Designing a minibinder against bacterial thioesterase III

A methionine in a loop near the end of the chain is the landmark of this site on bacterial thioesterase III. The site also takes in an earlier helix and the loop after it, each bearing an acidic side chain.

Target sequence: MPISPTYVKSFTIPQNAIDENGHVNNVVYVQWMQDIAVEHYASIGGIEAQGPDATWVVRSHKVEYFLPAYEGEEVEVRTWVENIQRVRSLRKYEFVRKADEKILVKGETDWVFVDIKSGRPLAIPKEVAGVFEDLGMSEK

Starting binder, 82 residues: SYTLRDAYRVLGELQEIYEKIKNAPSKEVRQEYKNEFAEKYRFLMKVMENVRKQDNSREVRKKLYKIPKGAREILEAAKAVN

In silico complex, binder last:
């Protein structure tokens, strides 16, 4: 069960993402995964909460490609944090074509919280883990 | 554009809304204040991001780092009011 609300953004596939075969280059999805993860985290105050001496580094990505996509198509990317452990968090992604609501790509990233200077894993502070949680202020 | 002073001001506004939540005369009014709190909390996140994007120096980041802890403490207290 996800521990965070889903962050959603739409974009139009740009020409510079297209490879020689005429569809989105598979490697570009990894860049988009990292971009949306950083955008989500920044939008919920994560960068400020972690402070100047810690950061997140990627341990691994997993990407599954279901359908090709083409320049000019509108894609909805969805991302959420599935779980948080002592020093790691698992983030998931879905790229969905808006025209037909089909899943194009699914992704996962295993993030490790580290001290910037040493690179050593750090326990995730409560303030950092908490940024992912729903605020709990809405009527149910 | 926003300043570090704006970030501290908005943090203070969260404390004020929390007091309104505690003293709300009904469940319906309390929910209205909780909704206001949530909007202000999200606004604080935007203010802090804006300040950081204007000056991403270590000095500014150290000052901004203090604010999320205070905001989290107020949020947890506000969530607990029924």
């Amino acid at each position: 069960m996800p521990i965070s609300p889903t962050y959603v953004k739409s974009f139009t596939i740009p020409q510079n993402a297209i490879d020689e075969n005429g569809h989105v280059n598979n490697v570009v999805y990894v860049q988009w995964m990292q971009d949306i993860a950083v955008e989500h985290y920044a939008s919920i105050g994560g960068i400020e909460a972690q402070g100047p001496d810690a950061t997140w580094v990627v341990r691994s990505h997993k990407v599954e490609y279901f359908l090709p996509a083409y320049e000019g198509e509108e894609v909805e990317v969805r991302t959420w944090v599935e779980n948080i452990q002592r020093v790691r968090s698992l983030r998931k992604y879905e790229f969905v074509r808006k025209a037909d609501e089909k899943i194009l790509v699914k992704g996962e990233t295993d993030w490790v919280f580290v001290d910037i200077k040493s690179g050593r894993p750090l326990a995730i502070p409560k303030e950092v883990a908490g940024v992912f949680e729903d605020l709990g202020m809405s009527e149910k | 554009s926003y300043t570090l002073r704006d970030a501290y001001r908005v943090l203070g506004e969260l404390q004020e809304i929390y007091e309104k939540i505690k003293n709300a005369p009904s469940k319906e009014v309390r929910q209205e204040y909780k909704n206001e709190f949530a909007e202000k909390y999200r606004f604080l996140m935007k203010v802090m991001e804006n300040v950081r994007k204007q000056d991403n120096s270590r000095e500014v980041r150290k000052k901004l780092y203090k604010i999320p802890k205070g905001a989290r403490e107020i949020l947890e207290a506000a969530k607990a009011v029924n």

All structures and binding changes here are computed predictions, not experimental observations.

At the start, binder Lys34, Phe37 and Ala38 in helix 2 and Leu75 in helix 3 gather around target Met137. Binder Met48, Arg52, Leu64 and Pro68 meet target Glu48. Each round makes substitutions in the baseline, the best binder so far.

Round 1. What happens with G12S in helix 1 and E49Q in helix 2?

Prediction: The pair is tolerated, and the baseline stays. Binder position 12 still has no lasting contact. Binder Glu49 only grazes the target, whereas glutamine hydrogen-bonds to the backbone of target Ser43 and touches Gly45 and Glu48. Other contacts come and go, and losses such as binder Met45 leaving target Ile44 may offset the gains.

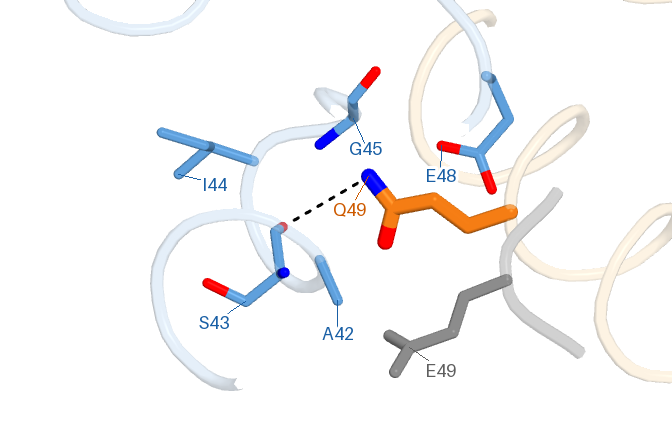
E49Q, with the old side chain gray, the new one orange, and target Ala42, Ser43, Ile44, Gly45 and Glu48 blue. Each close-up shows one of several predicted models, with close polar atoms joined by dashes; the description keeps to bonds found in a majority of the models.

Round 2. How does R52I in helix 2 fare?

Prediction: It is expected to hurt badly. Binder Arg52 lies against target Ile47 and forms a salt bridge with Glu48, and the variant has no reliable placement. A short, uncharged isoleucine cannot supply that charge pairing, a likely cause.

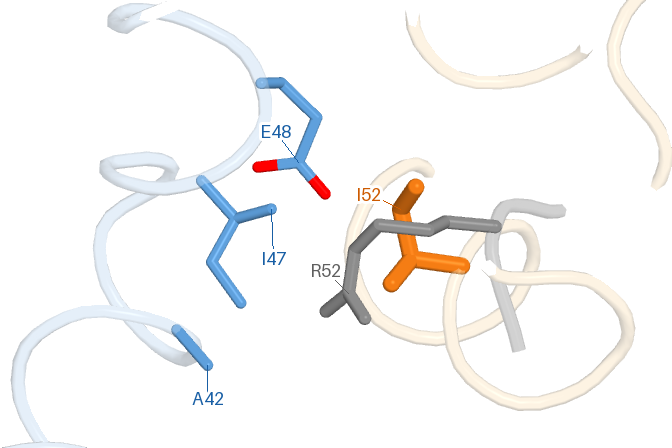
R52I beside target Ala42, Ile47 and Glu48.

Round 3. What about K34I with M48H, both in helix 2?

Prediction: Modelled affinity falls sharply. Binder Lys34 and Met48 rest on target Met137 and Glu48 respectively, but the variant cannot be positioned with confidence. Both ends of the interface change at once, so neither substitution can be singled out.

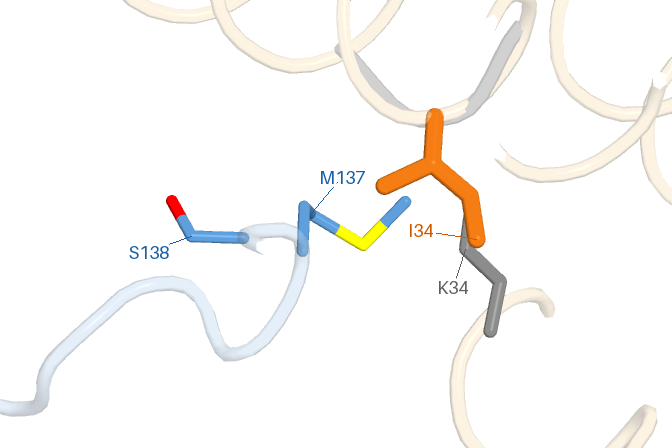
K34I, laid onto the baseline pose, near target Met137 and Ser138.

Round 4. Does L64V in helix 3 make a difference?

Prediction: It is computed to be highly unfavorable. Binder Leu64 touches target Glu48, and with valine no convincing complex emerges. Valine reaches less far and suits a helix less well, and either could matter.

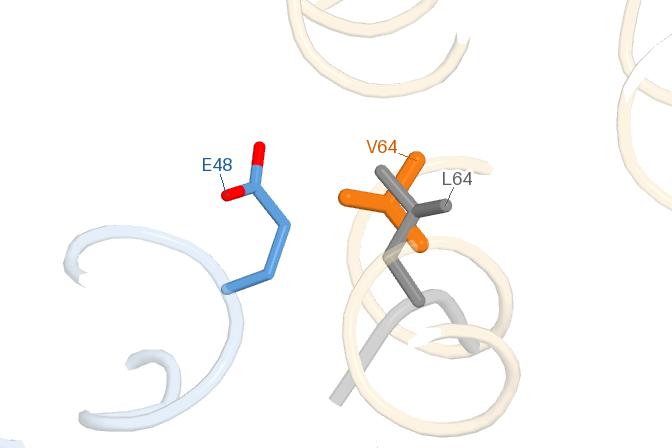
L64V beside target Glu48.

Round 5. What does M48Q do in helix 2?

Prediction: The modelled interface deteriorates. Glutamine touches target Glu48 just as methionine does, but binder Tyr65 loses target Pro52. A nonpolar side chain may sit better along the glutamate's carbon stem.

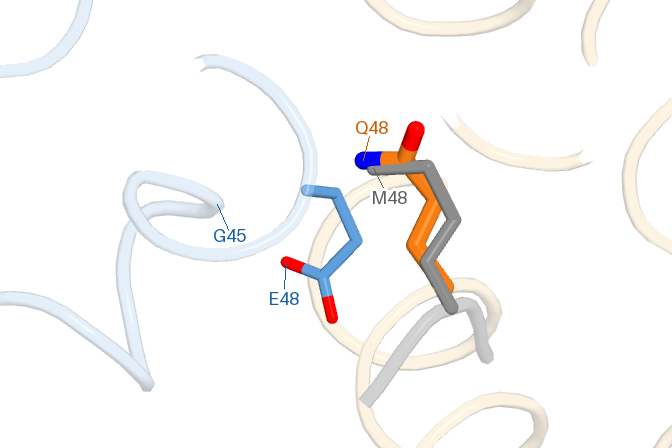
M48Q with target Gly45 and Glu48.

Round 6. What follows from E49K in helix 2 plus R58V in helix 3?

Prediction: The pair is expected to be very damaging. In the baseline, binder Glu49 skims the target and binder Arg58 forms a salt bridge with target Asp53. The variant's binding mode is uncertain. Valine cannot keep the bridge, but the charge reversal may also contribute.

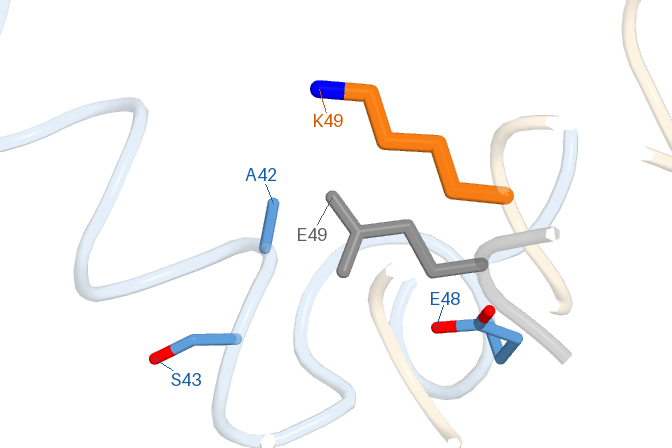
E49K near target Ala42, Ser43 and Glu48.

Round 7. And if E49K comes with K34E, also in helix 2?

Prediction: Computed affinity falls steeply. No dependable arrangement is found, so the fate of binder Lys34's contact with target Met137 is unknown. E49K is common to this round and the previous one, but without a test on its own it remains only a suspect.

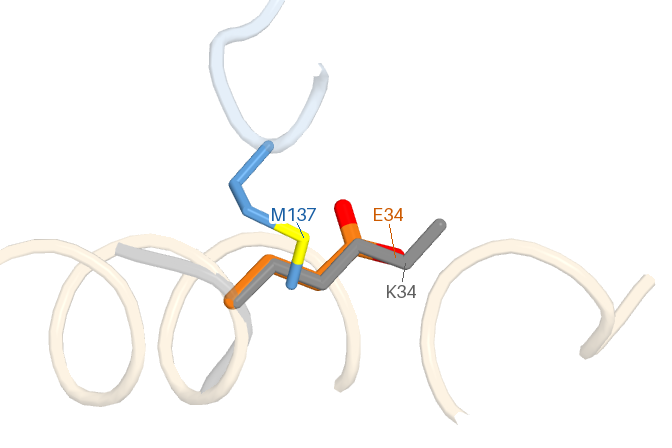
K34E, superimposed on the baseline pose, beside target Met137.

Round 8. Does G12A in helix 1 change anything?

Prediction: It is computed to be neutral and is not kept. Neither glycine nor alanine here holds a steady contact with the target. Alanine generally favors helices, but that brings no evident benefit.

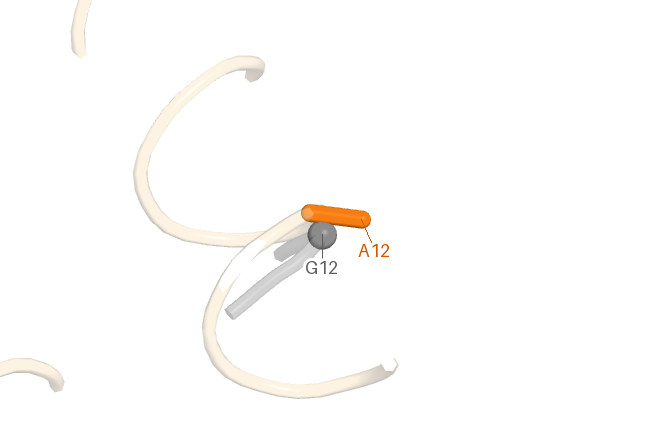
G12A, with no target residue close enough to draw.

Round 9. What comes of R61M and A77G, both in helix 3?

Prediction: Modelled affinity rises greatly, and both enter the baseline. Binder Arg61 hydrogen-bonds to the backbone of target Gly51 and touches Pro52, while methionine makes no steady contact. Binder position 77 has none before or after. Binder Tyr65 trades target Ala49 and Gln50 for Glu48, and binder Arg58 loses its salt bridge. These contacts do not explain the gain, and neither substitution can take the credit alone.

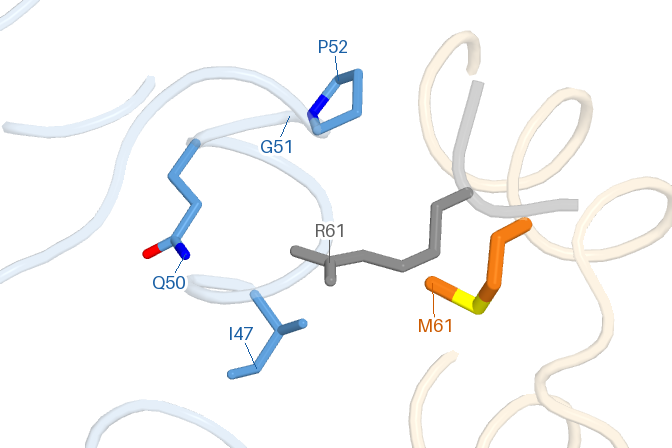
R61M near target Ile47, Gln50, Gly51 and Pro52.

Round 10. How does the new baseline respond to P68I in helix 3?

Prediction: The modelled interface improves, and the substitution is carried forward. Isoleucine keeps proline's contacts with target Glu48 and Ala49 and adds Gly45. Binder Arg58 regains its bridge to target Asp53 and touches Pro52, and binder Leu64 meets target Glu48, while binder Tyr65 lets go of target Glu48 and Pro52. Isoleucine plausibly helps by covering more surface and supplying the backbone hydrogen-bond donor that proline lacks.

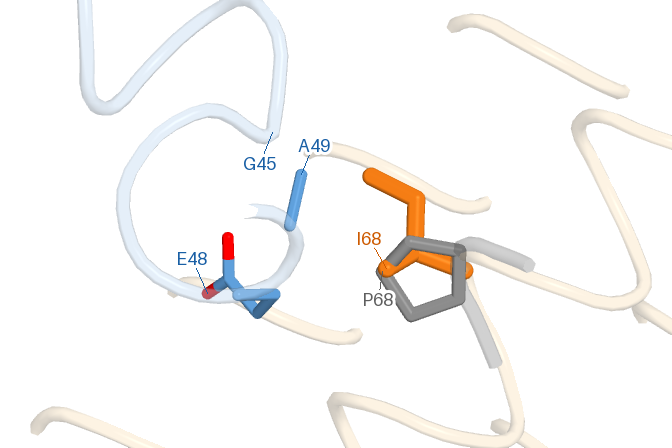
P68I against target Gly45, Glu48 and Ala49.

Round 11. What is the effect of R72K in helix 3?

Prediction: It is expected to hurt. Lysine retains arginine's contact with target Gly130, including the backbone hydrogen bond, but loses Val131. Binder Tyr65 also loses target Gly51. Since the charge is unchanged, arginine's longer reach and broad tip may be what counts.

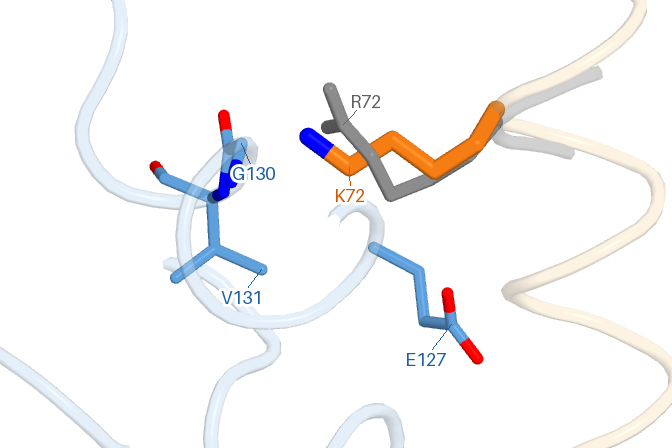
R72K with target Glu127, Gly130 and Val131.

Round 12. How do M45D in helix 2 and K79Q in helix 3 fare together?

Prediction: They are computed to be strongly unfavorable. Binder Met45 and Lys79 lie against target Ile44 and Met137 respectively, and the variant finds no trustworthy fit. A charged aspartate beside isoleucine could be costly, though the two effects cannot be separated.

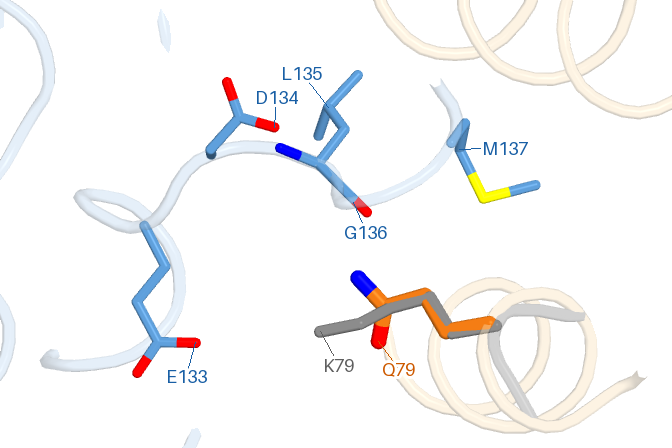
K79Q, laid onto the baseline pose, alongside target Glu133 through Met137.

Round 13. What does R58Y bring to helix 3?

Prediction: It is expected to be severely damaging. Binder Arg58 touches target Pro52 and pairs with Asp53, and with tyrosine the binder's placement becomes doubtful. Losing the positive charge is a plausible cause, although round 9 improves with the arginine present and its bridge absent.

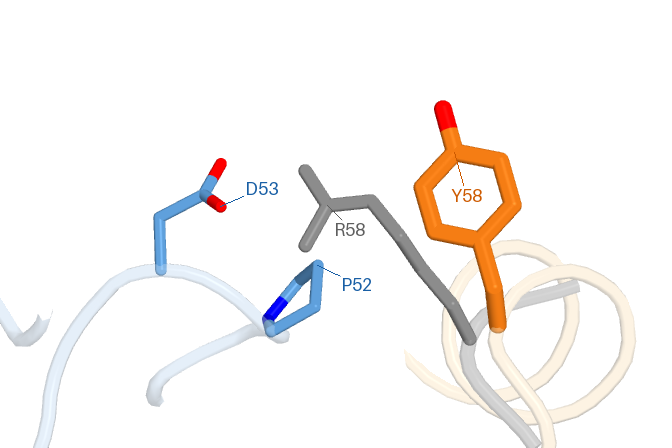
R58Y, superimposed on the baseline pose, near target Pro52 and Asp53.

Round 14. What about E49F in helix 2?

Prediction: Modelled affinity falls. In this baseline binder Glu49 rests on target Ala42, whereas phenylalanine merely brushes target Glu48. The ring apparently finds little surface to bury itself against.

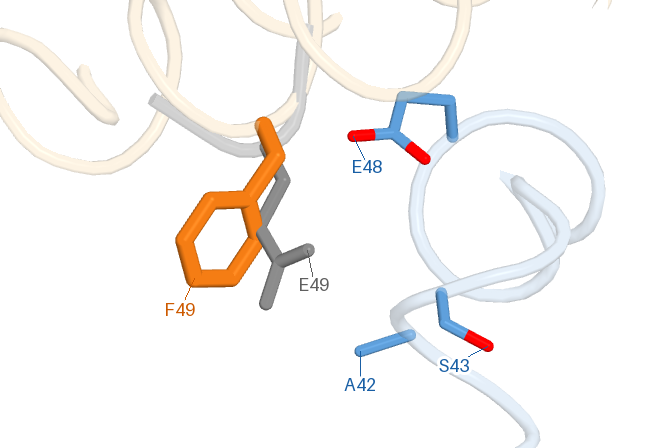
E49F near target Ala42, Ser43 and Glu48.

Round 15. How does M45F in helix 2 turn out?

Prediction: The modelled interface deteriorates greatly. Methionine touches target Ile44, and phenylalanine extends this to Ser43 and Gly45, while binder Arg72 loses target Val131. The contacts alone hardly explain so large a drop. Perhaps a rigid ring fits less well than a flexible chain.

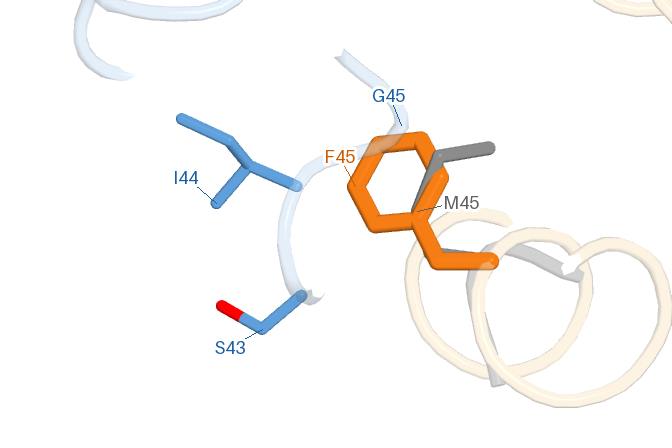
M45F against target Ser43, Ile44 and Gly45.

Round 16. What happens with K79R in helix 3?

Prediction: Computed affinity is about level, so lysine stays. Arginine keeps the contact with target Met137, adds a salt bridge to Glu133 and hydrogen-bonds to the backbone of Asp134 and Leu135. The cost of taking these polar groups out of water may cancel the benefit.

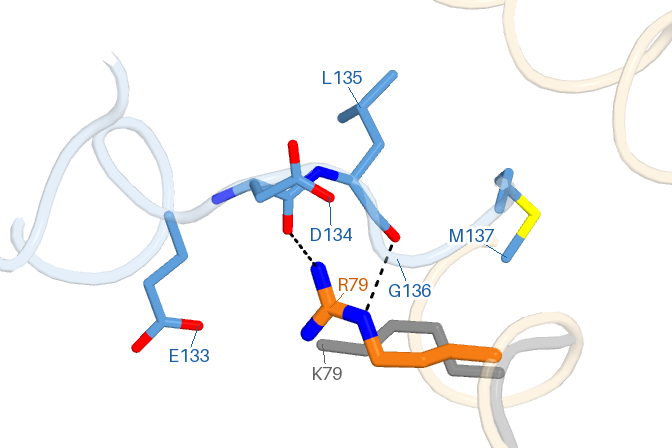
K79R alongside target Glu133 through Met137.

Round 17. Does Y65F in helix 3 matter?

Prediction: It is expected to be tolerated, and the baseline is unchanged. Phenylalanine still lies across target Ala49, Gln50 and Gly51 but lacks tyrosine's hydrogen bond to Glu127. This suggests that the hydroxyl contributes little.

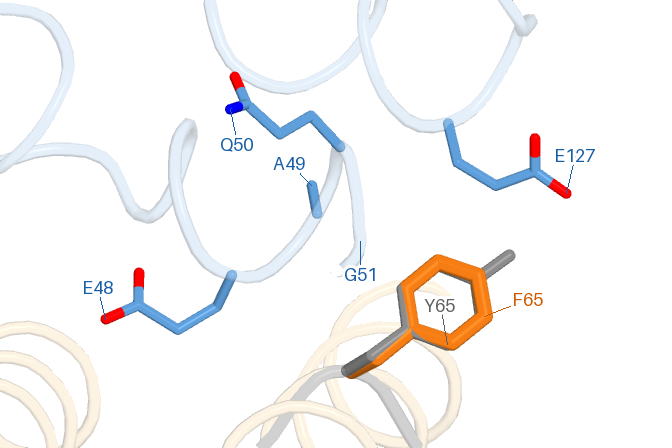
Y65F with target Glu48, Ala49, Gln50, Gly51 and Glu127.

The best design carries R61M, P68I and A77G. It is predicted to be far better than the start, and its interface is modelled with confidence.

Final sequence: SYTLRDAYRVLGELQEIYEKIKNAPSKEVRQEYKNEFAEKYRFLMKVMENVRKQDNSREVMKKLYKIIKGAREILEGAKAVN

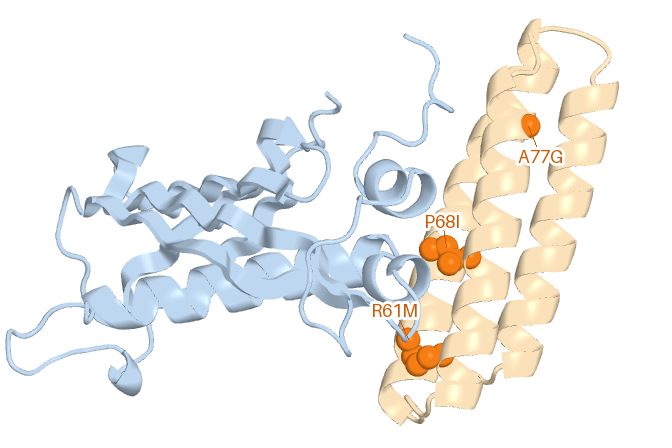
The final complex, with the target pale blue, the binder pale orange and side chains that differ from the start as orange spheres.

What, then, does this target want? Around target Ile44 to Ala49, the predictions favor nonpolar side chains of particular shapes: binder Met45, Met48, Leu64 and Ile68. They favor arginines at binder positions 52 and 58, facing target Glu48 and Asp53, and at 72, reaching target Gly130 and Val131. Either tyrosine or phenylalanine serves at binder position 65, and lysine or arginine at 79. Binder Met61 and Gly77 are favored as a pair, for unclear reasons. Binder Gln31, Lys34, Phe37 and Ala38 hold target Met137, and binder Tyr41 and Arg42 cover target Leu135, though none is tested alone.

In the binder, the predictions argue against replacing the arginines at 52, 58 and 72, shortening Leu64, making Met48 polar, leaving proline at 68 or putting phenylalanine at 45 or 49. Extra hydrogen bonds or broader contact do not by themselves promise higher predicted affinity.